Researcher: The target is the HTH-type transcriptional regulator PksA from Rhodococcus: MDRRTAISDAILTIIAERGIEFASVREVAALAAVSIGTVQHYFPTKEAMLADAYTIVFDRIRARLNGIEYGDDLRRNVTMVIEELLPLDDRRAAEIRLHVAFAAKAATSPPLRSIETELLKSVHSDLAGALASMWPSGTASGRRAATARAVIAFADGLALHGVSTDGLLTPSEYTDTVSVMVNALLAA

The starting minibinder is: GVSPLFFAGPAQVDGLKQLAEGGSPEEVAKELAKRKKGLLLSLVAIAYFAEKTEGEVRERLVKAFDALAKLLSKKDPKYKERAKEFRAEFID

This is the structural model for those sequences.
Amino acid sequence: MDRRTAISDAILTIIAERGIEFASVREVAALAAVSIGTVQHYFPTKEAMLADAYTIVFDRIRARLNGIEYGDDLRRNVTMVIEELLPLDDRRAAEIRLHVAFAAKAATSPPLRSIETELLKSVHSDLAGALASMWPSGTASGRRAATARAVIAFADGLALHGVSTDGLLTPSEYTDTVSVMVNALLAA
Amino acid sequence: GVSPLFFAGPAQVDGLKQLAEGGSPEEVAKELAKRKKGLLLSLVAIAYFAEKTEGEVRERLVKAFDALAKLLSKKDPKYKERAKEFRAEFID
């Protein structure tokens, strides 16, 4: 394992176990078994560490989505995608906490906003394309694009609520809320 | 690289990788056409990726799209109409 990968793994471990505020250069260097100077060479700022961690997690989530066996039921497919983005287990909750931390920093950091913009554009475009496969023939591309944005905004908002509150929704309430929204957004 | 489509499962991802790496458009289309589910998703995944690609990879993607559309049209006329829509939106 090269030093950059060991540093990235250490960043992810600290964030998942303790939270972003504990991902200092000193703590990362200790866990990765490298010098503080080596960490700073690859990641000059905490923002750079956060961006690296978020990009890795984003790619992991996308890979999991590409591992799902999708069928011909649009509502079911969209439901499966949304549920992968919700804090329904410890791993997904940790991933969402990282996204929330990244988004909060991006609100006041142009470099992080640029990354978030590119990632969100990709997500919106990909989902809009996927909707073409299953939506009734003749559905306008603009409607598919708007619906893709709505699905992602809904998932992000519900995920934010899930990780920023203490037991607000039960598993069945997540399911019910997702069902209501998916039916509303995909009503033809 | 170009990210796979959200609804692109293992079969679609494998097909796209083969086409990117020089695989036979006709063989990829045959494998995708054998599936019981996700046939429209396979068509859209290829068309969407072709839109974002250039050169020989794009040529293979377009050939695979047309081959798959032909195979699926024999199964159900709806695929012919949907393939025309996808081609117009993403390829043409």

Modeller: Every structure and outcome here reflects a computed prediction of the interface, not a laboratory measurement.

Researcher: The first variant changes E to Q at position 85, in binder helix 5, where the glutamate hydrogen-bonds to the target's S137. What happens?

Modeller: Predicted binding is far weaker, with no reliable placement of the binder. Glutamine can still hydrogen-bond, so the lost charge may matter. The starting design stays as the reference, the best design so far.

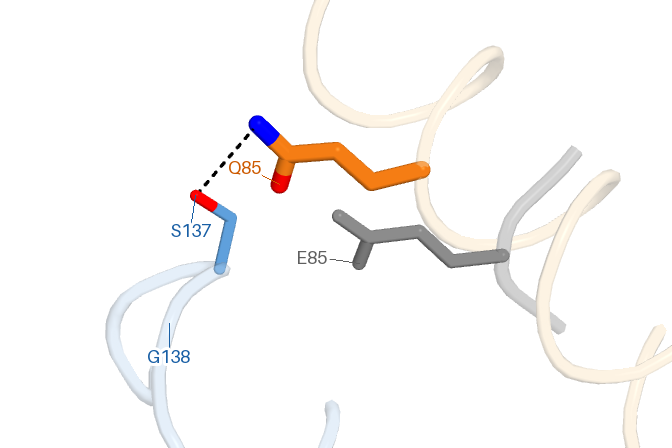
E to Q at position 85 near target S137 and G138, with the old side chain gray, the new one orange and target residues blue. Dashes in these pictures mark polar contacts in a single prediction; the text follows the consensus of the predictions, so the two can differ.

Researcher: What about L to W at position 40? This helix 3 leucine rests against target S133.

Modeller: That is a large predicted loss, and the binding mode becomes uncertain. The indole may be too bulky there.

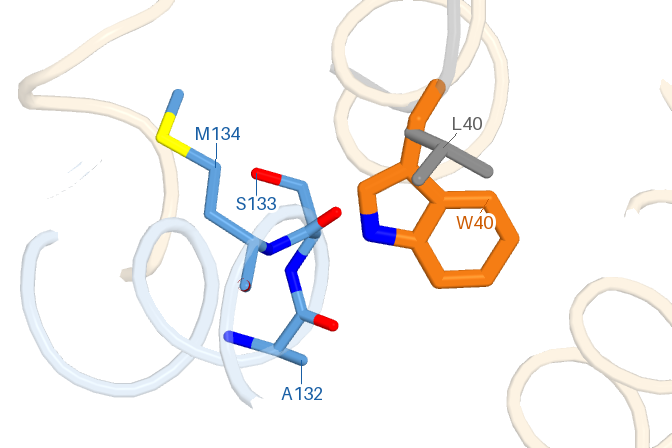
L to W at position 40, overlaid on the reference pose beside target A132, S133 and M134.

Researcher: Binder E89, in helix 5, forms a salt bridge with target R144. Suppose we change E to N at position 89.

Modeller: Predicted affinity decreases sharply, and no dependable complex emerges. Asparagine is shorter and neutral, so losing the charge pair is a likely cause.

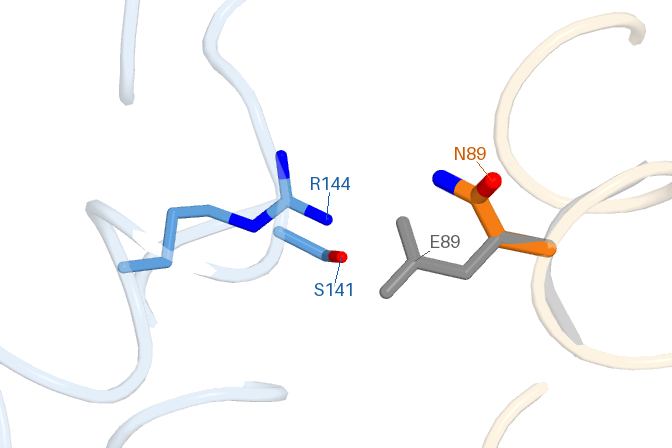
E to N at position 89, overlaid on the reference pose near target S141 and R144.

Researcher: And Y to E at position 48? The helix 3 tyrosine hydrogen-bonds to target S125 and D126 and lies against both, as well as G129.

Modeller: It ranks far worse, without a trustworthy pose. Glutamate probably gives up the ring's packing while bringing a negative charge close to D126.

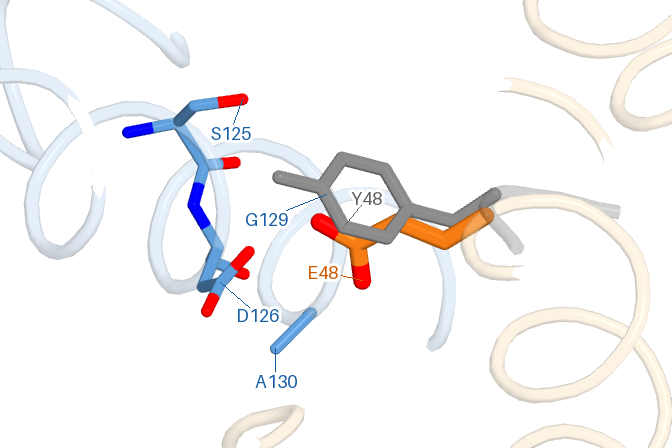
Y to E at position 48, with target S125, D126, G129 and A130.

Researcher: Take R to S at position 35, in a loop, with E to W at position 89. The old residues form salt bridges with target E69 and R144, respectively.

Modeller: Together they are predicted to impair binding severely, leaving the pose unresolved. Neither replacement can form a salt bridge, but the pair doesn't reveal whether R35 matters by itself.

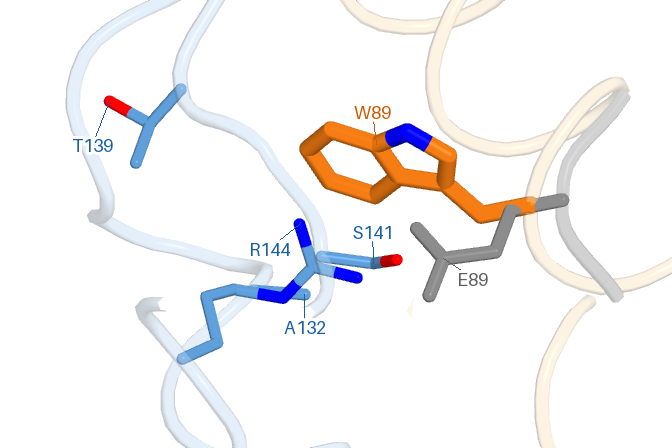
E to W at position 89, with target A132, T139, S141 and R144.

Researcher: How does L to Y at position 41 fare? This helix 3 leucine touches target Y70 and S133.

Modeller: Predicted binding is much weaker, and the binder has no convincing placement. A larger ring with a polar tip may fit poorly between those residues.

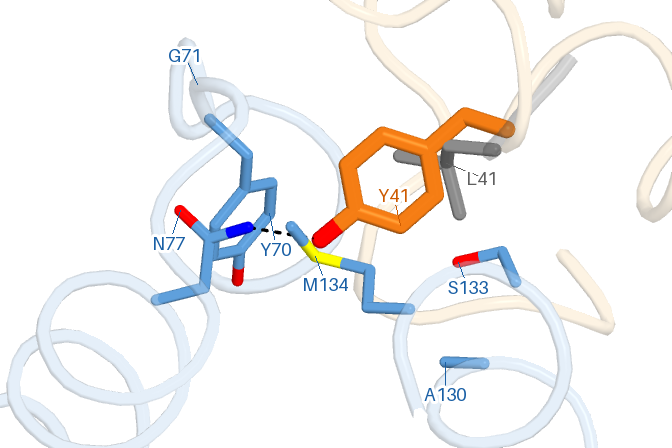
L to Y at position 41, among target Y70, G71, N77, A130, S133 and M134.

Researcher: Binder F86, in helix 5, covers target A132 and S133. What does F to L at position 86 do?

Modeller: It brings a large predicted loss and an uncertain pose. Leucine is still hydrophobic, but its short, branched shape may not reach that surface well.

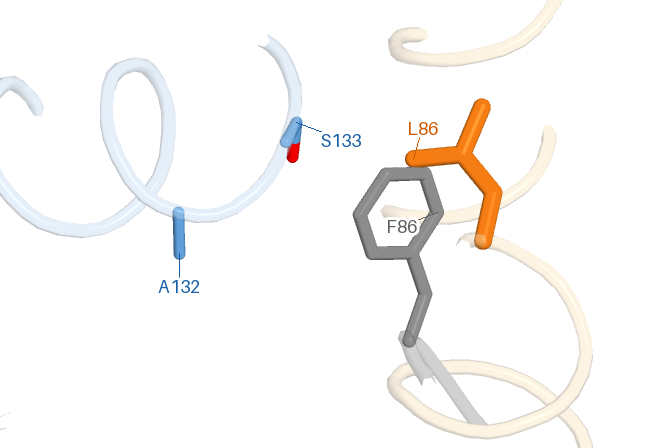
F to L at position 86, beside target A132 and S133.

Researcher: One helical turn along, the binder's F90 contacts target A132. What about F to W at position 90?

Modeller: That is predicted to improve binding, and the variant becomes the reference. Tryptophan reaches target G129 as well as A132, although binder F86 loses touch with S133. Glycine and alanine leave a shallow surface that plausibly suits a broad, flat ring.

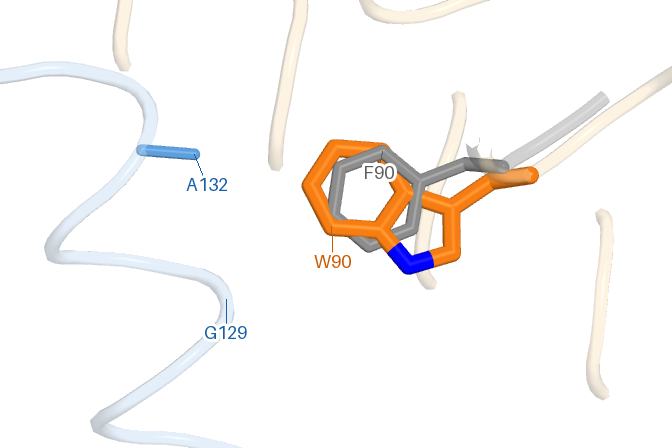
F to W at position 90, with target G129 and A132.

Researcher: With W90 in place, consider V to H at position 13. The helix 1 valine leans on target N66.

Modeller: Predicted affinity decreases steeply. Histidine still touches N66, but binder L5 loses its backbone hydrogen bond to that residue and gains contact with G129. Binder F6 shifts from target F58 and R62 toward V81 and L127. The larger side chain seems to displace the N-terminal loop.

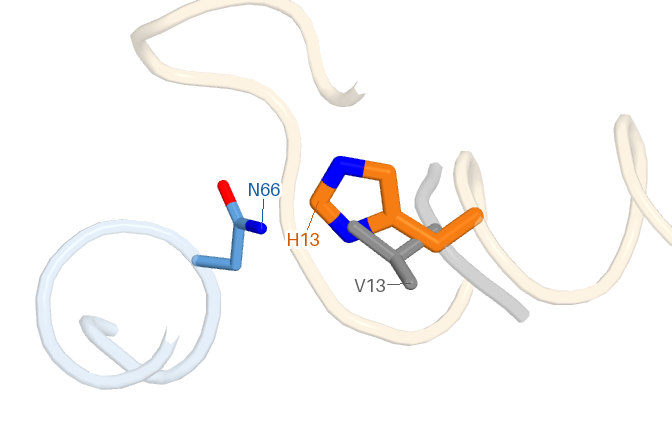
V to H at position 13, next to target N66.

Researcher: In that loop, A8 hydrogen-bonds to target N66 through its backbone. How about A to E at position 8?

Modeller: It ranks worse. The bond survives and binder F7 adds a backbone bond to N66, so the contacts don't explain the result. Placing a charge there may carry a cost.

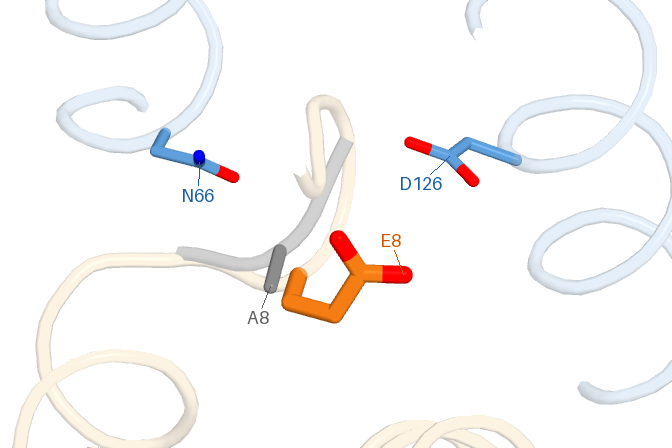
A to E at position 8, with target N66 and D126.

Researcher: And L to M at position 5? In the reference, this loop leucine's contact is a backbone hydrogen bond to target N66.

Modeller: Predicted binding is stronger, so M5 joins W90 in the reference. Methionine keeps the bond and settles against target D126, G129 and A130, which leucine touched in the starting design. Binder P4 also gains packing against R62 and N66. The flexible, unbranched side chain may help the loop seat itself.

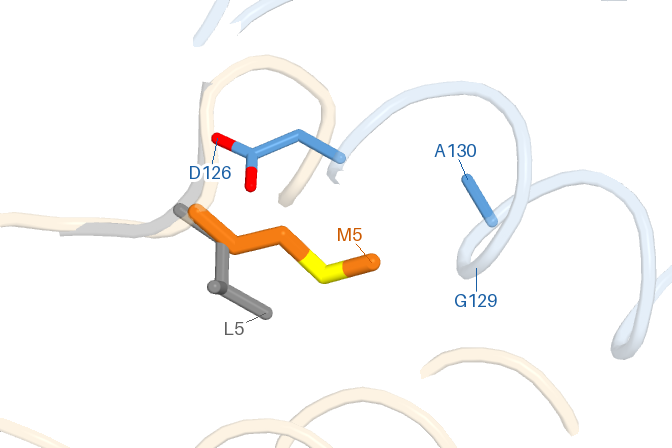
L to M at position 5, with target D126, G129 and A130.

Researcher: Now P to M at position 4, with A to N at position 8. Proline nestles against target R62 and N66, with a backbone hydrogen bond to R62, while alanine has its backbone bond to N66.

Modeller: The pair ranks far worse. Both bonds disappear, and the new residues only graze the target. Binder F6, P10 and V44 also lose contact with target F58, N66 and A132, respectively. Removing proline's rigidity could loosen the loop, but either change might be responsible.

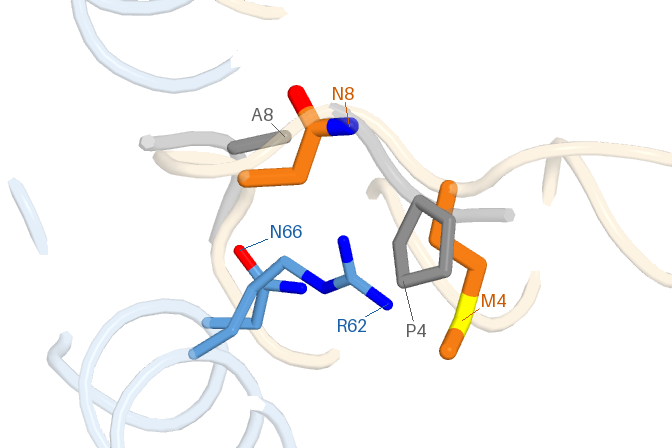
P to M at position 4 and A to N at position 8, with target R62 and N66.

Researcher: What about V to N at position 44, in helix 3, with F to M at position 86? Valine touches target A132 and S133, and phenylalanine touches A132.

Modeller: This is a predicted gain, and both changes enter the reference. N44 hydrogen-bonds to the backbone of target G129, and both new residues contact S133. In the binder's loop, P4 trades its earlier contacts for a backbone bond to N66, while S3 bonds to R62 and N66. Asparagine may suit the exposed backbone, and methionine may adapt where leucine could not, but neither change is tested alone.

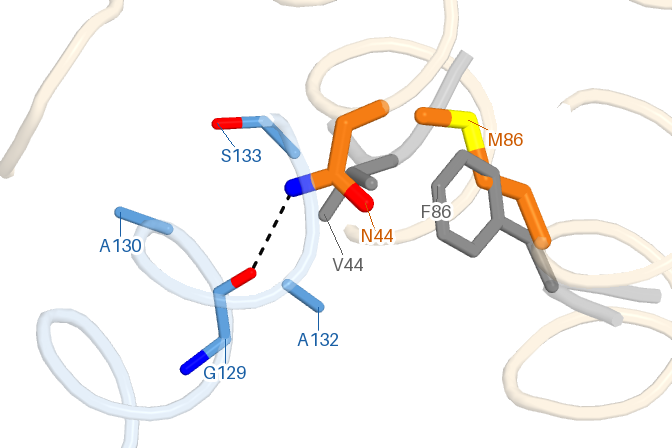
V to N at position 44 and F to M at position 86, with target G129, A130, A132 and S133.

Researcher: From there, take E to F at position 89, where glutamate still pairs with target R144.

Modeller: Predicted affinity decreases greatly. Phenylalanine only brushes R144, and the hydrogen bonds from binder N44 to G129 and Y48 to S125 vanish. New contacts by binder M5, F7 and R82 apparently don't compensate. As with asparagine and tryptophan, the missing negative charge is a likely reason.

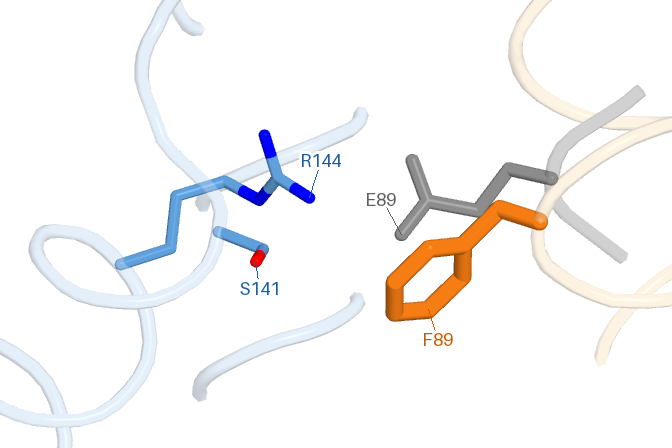
E to F at position 89, near target S141 and R144.

Researcher: What does A to L at position 8 do, given alanine's backbone bond to target N66?

Modeller: It is predicted to impair binding. The bond remains and binder K37 gains contact with target E69, so again the contacts offer no clear cause. Every larger residue tried here accompanies a predicted loss, suggesting that size matters more than charge.

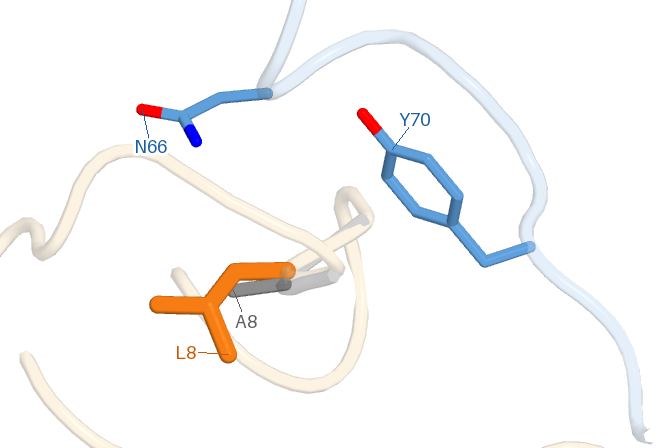
A to L at position 8, with target N66 and Y70.

Researcher: And R to G at position 82, with E to L at position 85? In the reference, this helix 5 arginine hydrogen-bonds to the backbone of target A132 and S133, while the glutamate hardly reaches S137.

Modeller: Predicted binding is far weaker, with no credible pose. Glycine removes the bonding side chain and may destabilize the helix. However, replacing E85 alone also gave a large predicted loss earlier, so the blame can't be assigned.

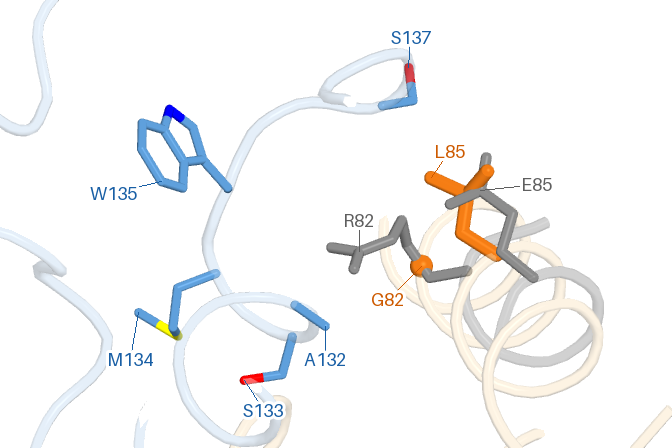
R to G at position 82 and E to L at position 85, with target A132, S133, M134, W135 and S137.

Researcher: Which design comes out best overall?

Modeller: The one carrying M5, N44, M86 and W90. It ranks far better than the start, and its interface is confidently predicted: GVSPMFFAGPAQVDGLKQLAEGGSPEEVAKELAKRKKGLLLSLNAIAYFAEKTEGEVRERLVKAFDALAKLLSKKDPKYKERAKEMRAEWID

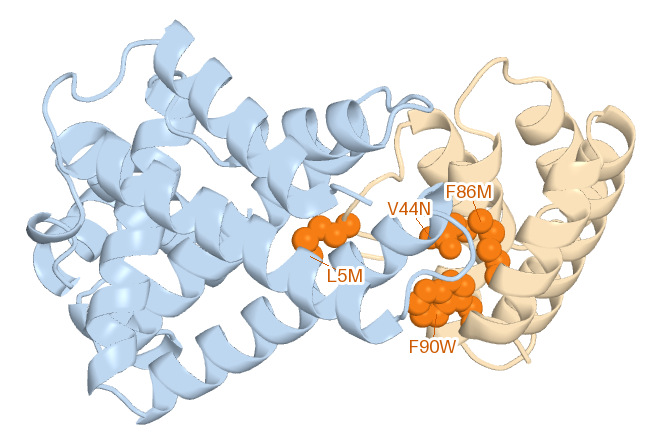
The whole final complex, with the target pale blue, the binder pale orange and side chains that differ from the start as orange spheres.

Researcher: What does this target want from a binder?

Modeller: The predictions favor an N-terminal loop that hydrogen-bonds to target R62 and N66 and presents hydrophobic side chains. Binder M5 now lies against target F58, R62, V123 and D126, F6 against L65, V81 and L127, and F7 against Y70, L74 and V78, though the two phenylalanines are never varied. Small alanine at 8 and valine at 13 are preferred, and proline at 4 seems worth keeping.

Along the target helix from S125 to M134, they favor binder leucines at 40 and 41, tyrosine at 48 for packing and hydrogen bonds, and broad tryptophan at 90. Polar N44 and flexible M86 are supported as a pair. Glutamate is favored at 89, opposite target R144, and at 85, despite its faint final contact. Binder R35 and R82 make polar contacts, but their individual value is untested.

The predictions argue against extra bulk at binder positions 8, 13, 40 and 41, an acid at 48, leucine at 86, and neutral replacements at 85 or 89.